The target is an AIG2-like family protein from Methyloligella. The site is a patch of β-strands with adjoining loops and a short helical stretch near the C-terminus, and the binder is a nanobody (VHH).

Target sequence: MPEGMPRHLFVYGTLRRGSQGPMAAQLHAATTWIGPATASGALYDFGSFPGAVFDPRHPGFIVGEVFVMPEDARLLAALDAYEGIAEIEEDGLYRRVEIELRLRDGEHVSAWSYELVEVPPPSRRIPHGDWLKKFSGVD

Starting nanobody: QVQLQESGGGLVQAGGSLRLSCAASGSSEDDYLMGWYRQAPGKQREFVAISYFDEKNYAGSVKGRFTISRDNAKNTVYLQMNSLEPEDTAVYYCNVDEDFTDYWGQGTQVTVSA

Co-folded model of the target and the binder:
């Protein structure tokens, strides 16, 4: 019988350790940072925030970080609200999914993350896959 | 503090090949992003390739022609550039992103003549 360890959470945008804001601060205070990680897929640019489409068959990767969440559901509910899940008028931009990550030293773990509901045009693609990079691929 | 030294640039005719190297020093971590950017005169610096472990991302303009690789024991990243064209002429910069800090080399010139 699995007694739940707190589940891992993969963040690749505005919730990463280099980011500012109340939800990022709440996340960082309530969790244990594990380290950098990658997920297979593509990252897209929406101006002030990114979105991911995760795909285990994709040859590219998305750069992010992993946290261990506490067992109670309050943080996960706050994250869902922050990401706009189950909006009343239209579906939100994101859905919460379980994905496989690659950690340092190549270990794989399962984690929650938030992916785009629809695949954006290729012109929004961030080809290096890292929201916090100071340069983006423009060509 | 990380210091980066690029090497391997030079003059090559179109269709030729070059291999760039970038050695990183001053870091105790070997699980960080390493990659290559380039800048032609009068243009913005643009992404070329980046690696994390054995995973690799490429700019569309170089995919299939350039290959990034790394030797984690030496903290060195390589860029194998094949089928070079005059449009690949630029200063190539090594980049390392360690703990939210970007480090850049001084650059190495690659010139591809027609």
């Amino acid at each position: 019988m699995p007694e739940g360890m707190p589940r891992h959470l993969f963040v690749y945008g505005t919730l990463r350790r280099g980011s500012q804001g109340p939800m990022a601060a709440q996340l960082h205070a309530a969790t244990t940072w594990i380290g950098p990680a990658t997920a297979s897929g593509a990252l897209y640019d929406f101006g002030s925030f990114p979105g991911a489409v995760f795909d285990p068959r994709h040859p590219g990767f998305i750069v992010g970080e992993v946290f261990v969440m506490p067992e109670d559901a309050r943080l996960l509910a706050a994250l869902d609200a922050y990401e706009g899940i189950a909006e009343i008028e239209e579906d939100g931009l994101y859905r919460r999914v379980e994905i496989e990550l690659r950690l340092r030293d190549g270990e794989h773990v399962s984690a929650w993350s938030y992916e785009l509901v629809e695949v954006p045009p290729p012109s929004r693609r961030i080809p290096h896959g890292d929201w916090l990079k100071k340069f983006s691929g423009v060509d | 503090q990380v210091q980066l030294q690029e090497s391997g640039g030079g003059l090559v005719q179109a269709g030729g090949s070059l291999r760039l190297s970038c050695a990183a020093s001053g870091s105790s971590e070997d699980d960080y992003l390493m990659g290559w950017y380039r800048q032609a005169p009068g243009k913005q610096r643009e992404f070329v390739a980046i690696s994390y472990f054995d995973e690799k991302n490429y700019a569309g303009s170089v995919k299939g022609r350039f290959t990034i690789s790394r030797d984690n024991a030496k903290n060195t990243v390589y860029l194998q550039m094949n089928s070079l064209e005059p449009e690949d002429t630029a200063v190539y910069y090594c980049n390392v992103d360690e703990d939210f800090t970007d480090y850049w080399g001084q650059g190495t010139q690659v010139t591809v003549s027609a």

Residues are numbered sequentially along each chain, without an antibody numbering scheme. The target's strands contribute P36, A37, T38, F61, V63, R102 and L103 to the site, its loops R104, P127, H128 and D130, and its helix K133 and S136. All structures and changes in binding described here are computed, and none is measured. Each mutant is made from, and compared with, the best nanobody so far, called the template.

Mutant 1 is N57T+D99N+F100G+D102Y, and its predicted effect is strongly negative. In the template, CDR2 residue N57 lies against target F61 and H128 and hydrogen-bonds to their backbone. In CDR3, F100 rests on target E65, D102 forms a salt bridge with target K133, and D99 has no stable partner. The mutant cannot be placed reliably on the target. Threonine may be too short to reproduce the asparagine's bonds, although any of the mutations could contribute.

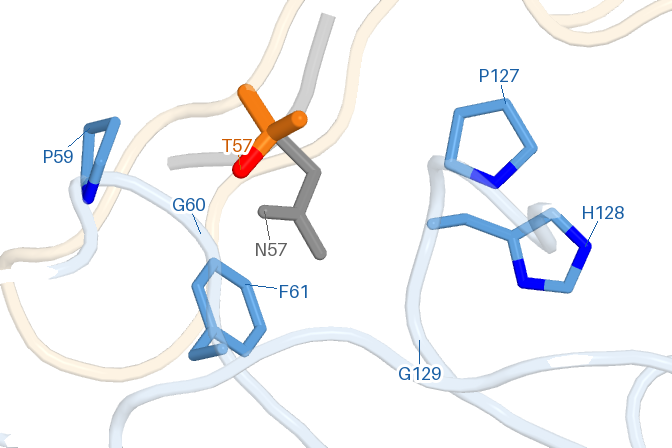
N57T beside target F61 and H128, with the old side chain in gray, the new one in orange and target residues in blue. Here and below, any dashes link polar atoms that lie close in one sampled model; some don't hold up in repeat predictions, and the text doesn't count them.

Mutant 2, D31E+N57D, also has a strongly negative predicted effect. CDR1 residue D31 normally forms a salt bridge with target R104, and glutamate keeps that charge on a longer side chain. Aspartate at 57 keeps the shape of asparagine but cannot donate a side-chain hydrogen bond. That loss is a plausible cause, but no dependable model of the complex is available to check it.

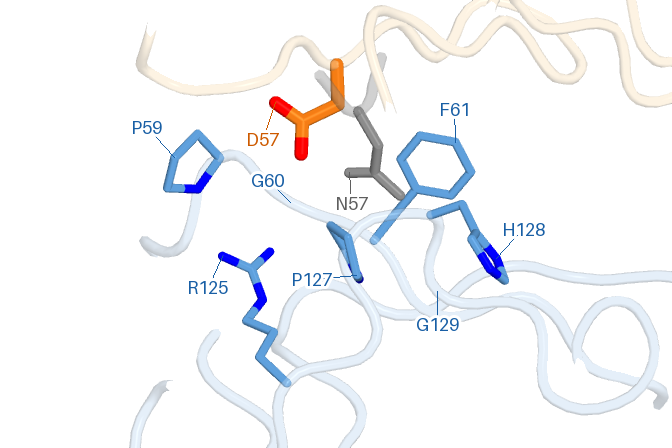
N57D among target F61, P127 and H128.

For mutant 3, F53Y+D54G+E55S+Y58N, the predicted effect is strongly negative. This CDR2 segment covers the target's strands: F53 lies on target R102 and R104, D54 pairs with R102, and E55 hydrogen-bonds to target T38 while resting on F61. Y58 only grazes target P127. The mutant's binding mode is unresolved, perhaps because glycine and serine give up both charge and reach.

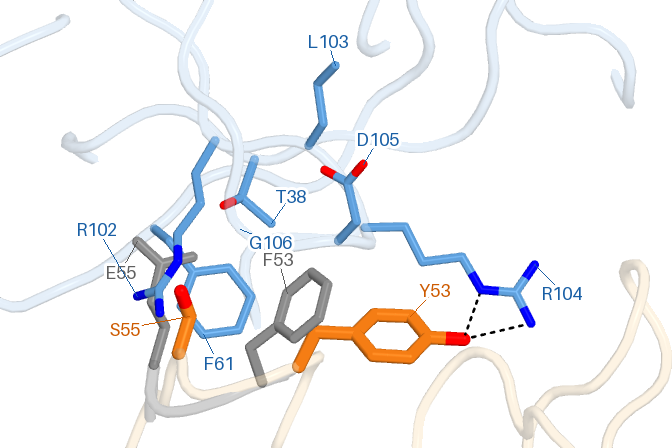
F53Y and E55S with target T38, F61, R102 and R104.

Mutant 4 combines F53L+F100G, with a negative predicted effect. It removes the aromatic rings that meet target R102 and R104 from CDR2 and target E65 from CDR3. Reduced packing could be responsible, but the new contacts are uncertain and this comparison does not separate the mutations.

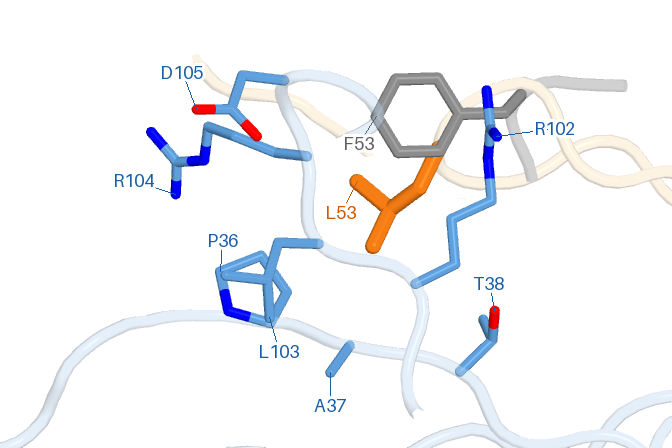
F53L near target P36, R102 and R104.

The predicted effect of mutant 5, L33M+D102N, is positive, and it becomes the template. In CDR1, L33 contacts target F61 and V63, whereas the flexible M33 settles on V63 alone. In CDR3, the neutral amide of N102 replaces the salt bridge to target K133 with hydrogen bonds to K133 and S136. Elsewhere, binder I50, Y52 and F53 gain contacts with target K133, V63 and P36, respectively, and binder F100 leaves target E65. This suggests a small reseating of the interface, to which either mutation may contribute.

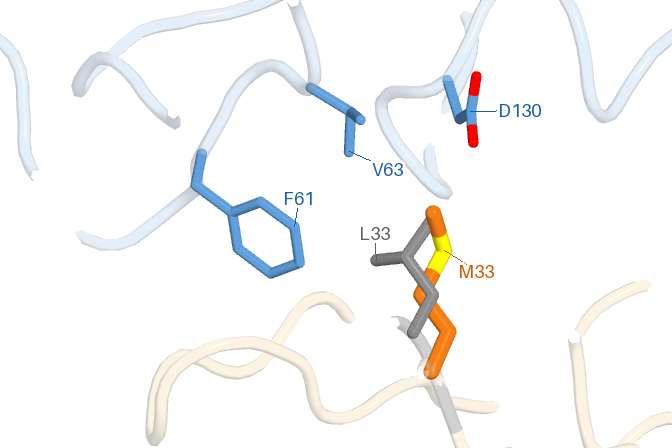
L33M with target F61, V63 and D130.

Mutant 6, Y52R+F53Y, gives a strongly negative predicted effect. The ring of Y52 covers target T38, F61 and V63, a largely nonpolar surface that probably suits a charged arginine poorly. F53 fits among target P36, A37, T38, L103 and R104, where an added hydroxyl may be hard to accommodate. Both explanations are tentative because the mutant has no well-defined placement.

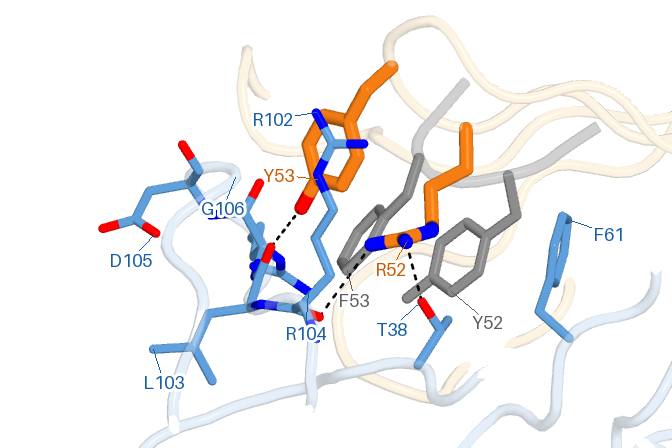
Y52R and F53Y beside target T38, F61 and R104.

In mutant 7, D31R+F53M+K56A, the predicted effect is again strongly negative. R31 still lies against target R104, but a salt bridge has become a meeting of like charges. M53 retains packing with target L103 and R104, a smaller footprint than the ring's, and CDR2 position 56 remains peripheral. Binder I50 also loses its packing against target F61. The charge reversal is a likely, though unisolated, cause.

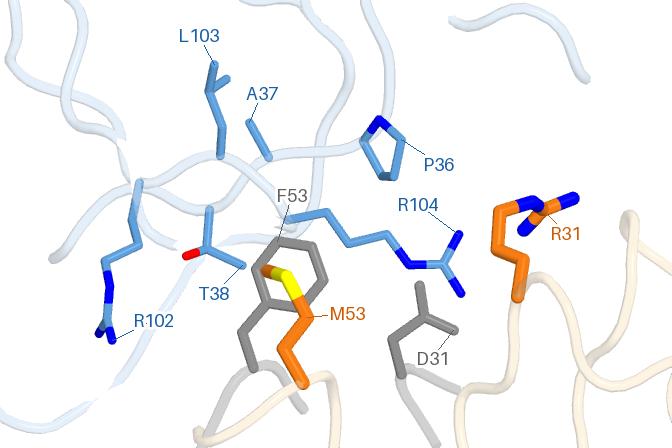
D31R and F53M around target L103 and R104.

Mutant 8 carries I50P+N57G, and the predicted effect is strongly negative. Both CDR2 residues lie against target F61 and H128 in the template, and I50 also reaches target K133. Glycine removes the amide at 57, while proline may distort the strand at 50. No convincing bound arrangement emerges.

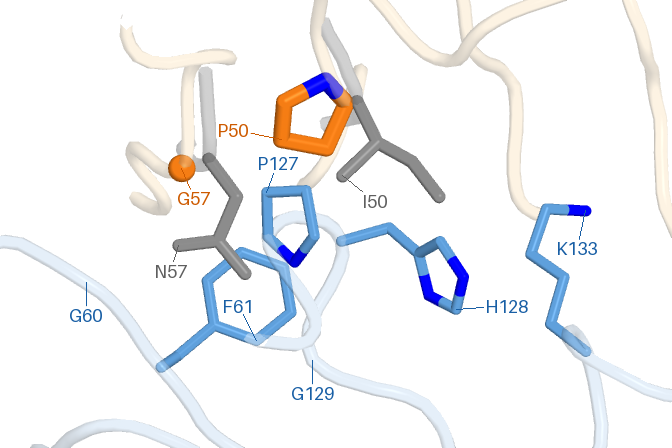
I50P and N57G overlaid on the template's pose, near target F61, H128 and K133.

A strongly negative predicted effect follows from mutant 9, F53M+D54N+N57S+N102T. D54 only brushes target R102 in this template, but N57 and N102 make hydrogen bonds, the former to the backbone of target F61 and H128 and the latter to target K133 and S136. Shorter hydroxyl side chains may not span these gaps, although the model is too uncertain to show this.

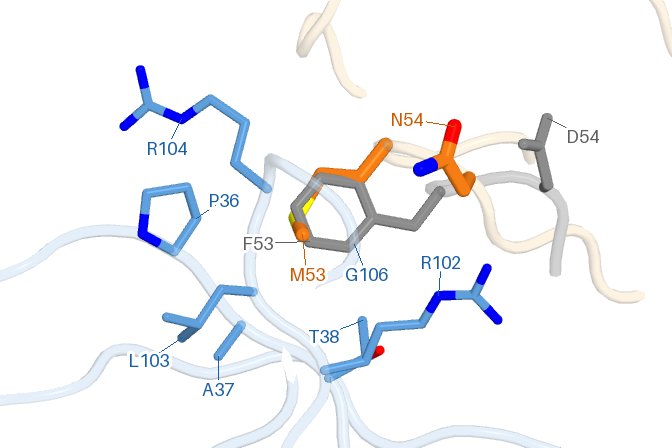
F53M and D54N next to target R102, L103 and R104.

Mutant 10, S28N+Y32A+F53M+K56T, has a positive predicted effect and is carried forward. CDR1 positions 28 and 32 have no persistent target contact before or after, and T56, like the lysine, skims target P59, G60 and F61. M53 contacts target L103 and R104, covering less than F53 does. These contacts do not explain the gain, but the result shows that methionine at 53, also present in mutants 7 and 9, can be accommodated.

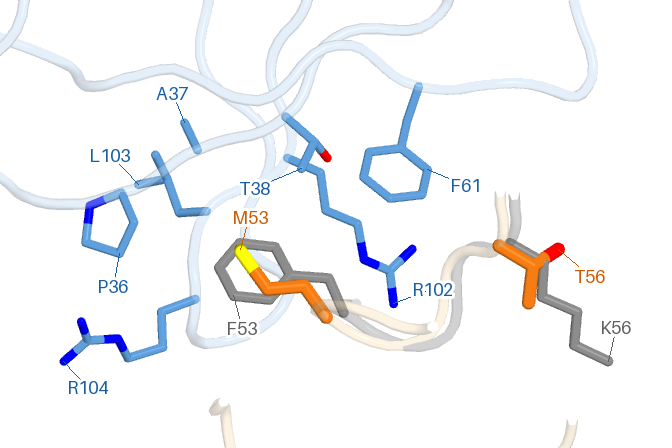
F53M and K56T with target F61, L103 and R104.

For mutant 11, I50T+Y52V+Y58K+F100S, the predicted effect is negative. I50 lies against target F61, H128 and K133, whereas T50 scarcely reaches F61. V52 keeps target F61 and meets R104 but gives up T38 and V63. Position 58 stays marginal, and position 100 loses its contact with target L132. The salt bridge from binder D31 to target R104 and the contact of M53 with target L103 also disappear. Smaller side chains at 50 and 52 probably leave the hydrophobic center underfilled.

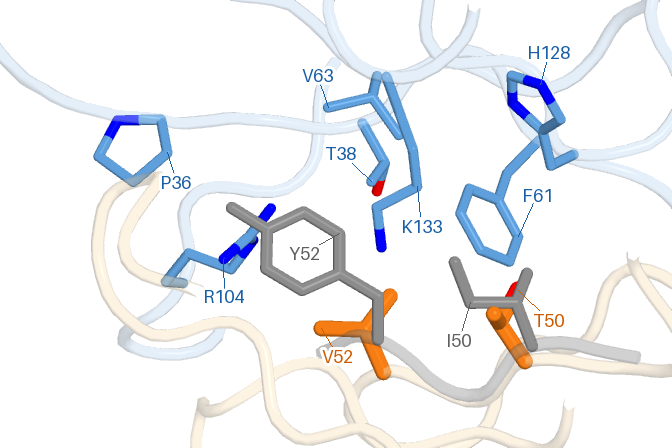
I50T and Y52V facing target T38, F61, V63 and H128.

Mutant 12 is the single mutation D30S, whose predicted effect is essentially neutral, so the template is unchanged. Neither side chain at this CDR1 position engages the target consistently, which fits the result.

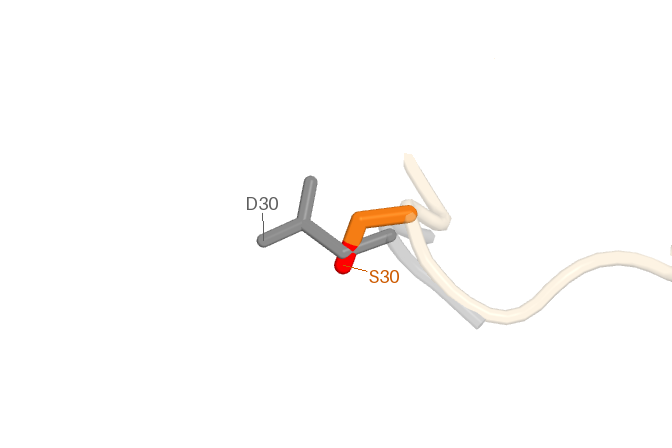
D30S, with no target residue near enough to be drawn.

With mutant 13, E55K+A59L, the predicted effect is strongly negative. E55 hydrogen-bonds to target T38 and leans on F61, while A59, also in CDR2, lies at the margin by target P127. Lysine cannot accept a hydrogen bond and would bring positive charge near target R102. This may be why no reliable complex is obtained, though the bulkier leucine could also matter.

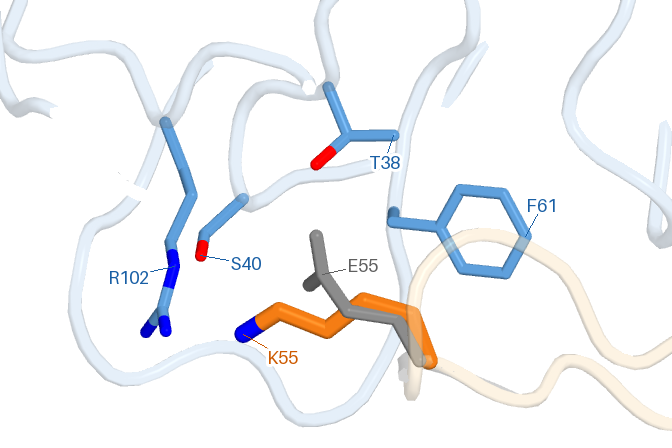
E55K near target T38, F61 and R102.

Mutant 14, F100G alone, has a positive predicted effect and becomes the template. F100 rests on target L132, and glycine makes no lasting contact, so new packing does not account for the gain. Glycine may let CDR3 adopt a more favorable turn. The result also points to F53L as the liability in mutant 4, although the templates differ.

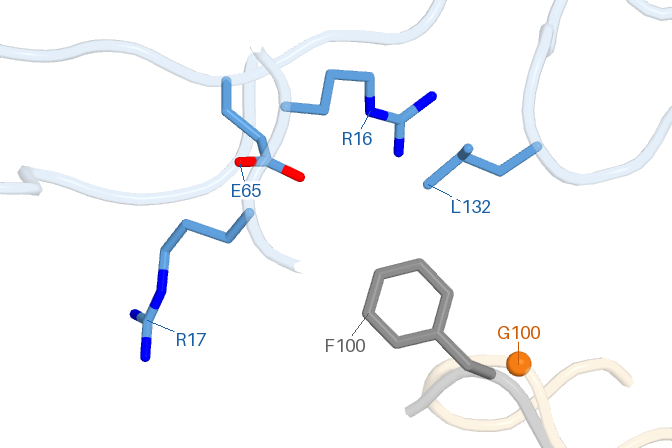
F100G with target R16, R17, E65 and L132.

The predicted effect of mutant 15, M53L+Y58A, is strongly negative. M53 lies along target L103 and R104, with its backbone hydrogen-bonded to target R102. The mutant's contacts cannot be assigned, but branched leucine may fit poorly here, in keeping with mutant 4. Y58 hardly meets target P127, yet it could support CDR2 itself, so its loss cannot be dismissed.

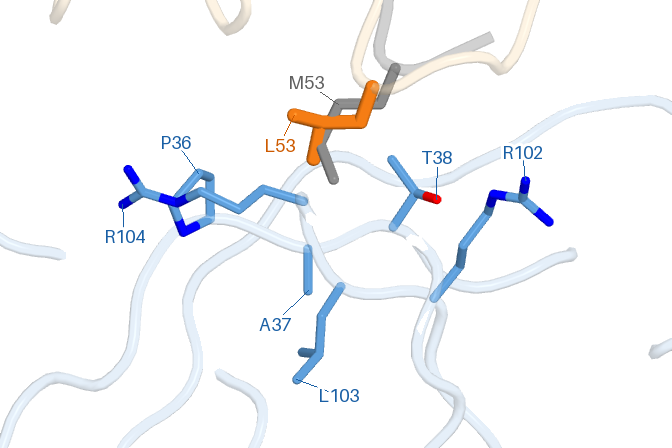
M53L beside target R102, L103 and R104.

Mutant 16, D30S+D54E+T56F, gives a positive predicted effect and replaces the template. S30 remains away from the target, E54 preserves the salt bridge that D54 makes with target R102, and F56 only skims target P59, G60 and F61, as threonine does. Binder M53 gains contact with target P36. Since D30S is neutral alone, the CDR2 mutations are the likelier source, possibly because the longer acid lets the loop settle while keeping its charge pair.

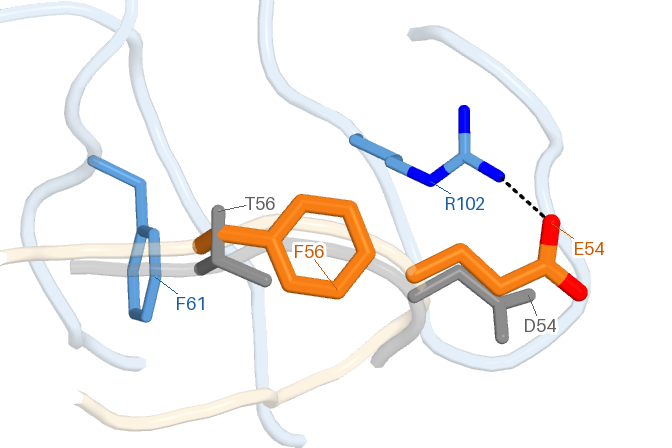
D54E and T56F with target R102 and F61.

In mutant 17, D31H+M53P+N57D, the predicted effect is strongly negative. Histidine removes the negative charge facing target R104. Proline constrains a backbone that hydrogen-bonds to target R102, and aspartate removes the side-chain donor beside target F61 and H128. Any of these could explain why the mutant lacks a settled position on the target.

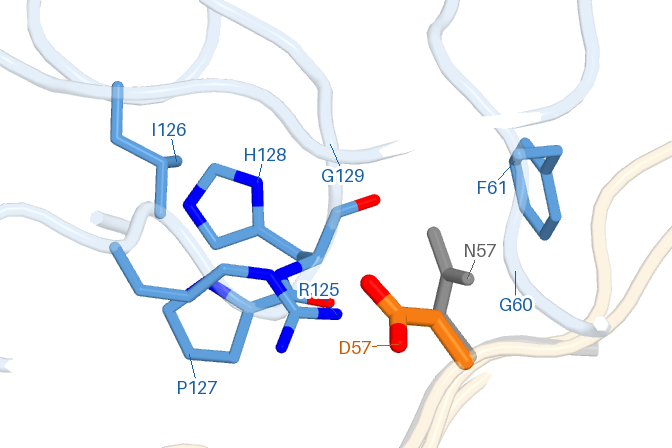
N57D overlaid on the template's pose, beside target F61, P127 and H128.

Mutant 18 is M53I+F56Y+D97N, for which the predicted effect is strongly negative. M53 nestles among target P36, A37, L103 and R104, where β-branched isoleucine may fit badly, while F56 is peripheral. CDR3 residue D97 sits near the like-charged target D130 but forms a salt bridge with target K133, so neutralizing it removes an attraction along with a repulsion. The modelled complex is too uncertain to distinguish these causes.

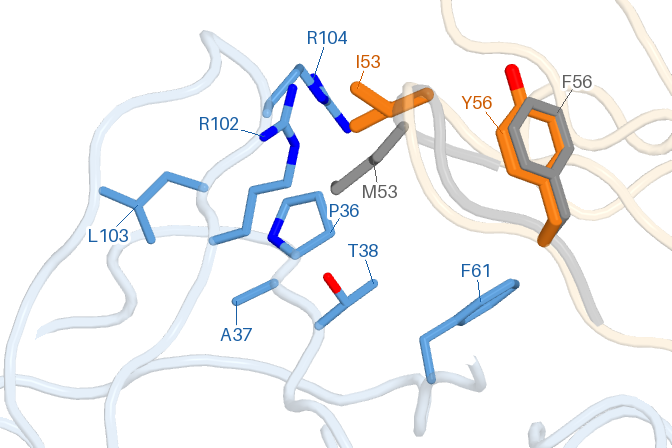
M53I and F56Y overlaid on the template's pose, near target P36, F61 and R104.

The best design overall is mutant 16, whose predicted binding is far better than that of the starting nanobody and whose interface is modelled with confidence. Relative to the start it carries S28N+D30S+Y32A+L33M+F53M+D54E+K56F+F100G+D102N.

Final nanobody: QVQLQESGGGLVQAGGSLRLSCAASGSNESDAMMGWYRQAPGKQREFVAISYMEEFNYAGSVKGRFTISRDNAKNTVYLQMNSLEPEDTAVYYCNVDEDGTNYWGQGTQVTVSA

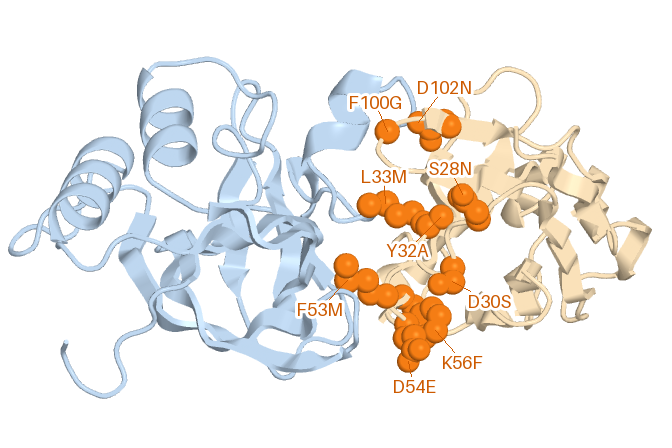
The whole final complex, with the target in pale blue, the binder in pale orange and side chains that differ from the start as orange spheres.

The predictions favor a binder that covers the nonpolar surface around target F61 and V63 with substantial hydrophobic or aromatic side chains, here M33, I50 and Y52. Beside these, binder position 53 accommodates methionine or phenylalanine against target P36, A37, L103 and R104. The framework extends the interface, with F47 on target P127 and H128, and with Y37 and W104 joining CDR3 residue N102 on target V138.

Around this center, the predictions favor acids facing the target's basic residues: binder D31 for R104, E54 for R102 and D97 for K133. They also favor keeping binder E55 for its hydrogen bond to target T38, and the amide of N57 for the backbone of target F61 and H128. Glycine is preferred to phenylalanine at binder position 100, the only gain traced to a single mutation, while positions 28, 30, 32 and 56 tolerate change. The changes to avoid, all inferred from combined mutations, are replacing N57, placing positive charge at 31, 52 or 55, shrinking 50 and 52, and putting leucine, isoleucine, tyrosine or proline at 53.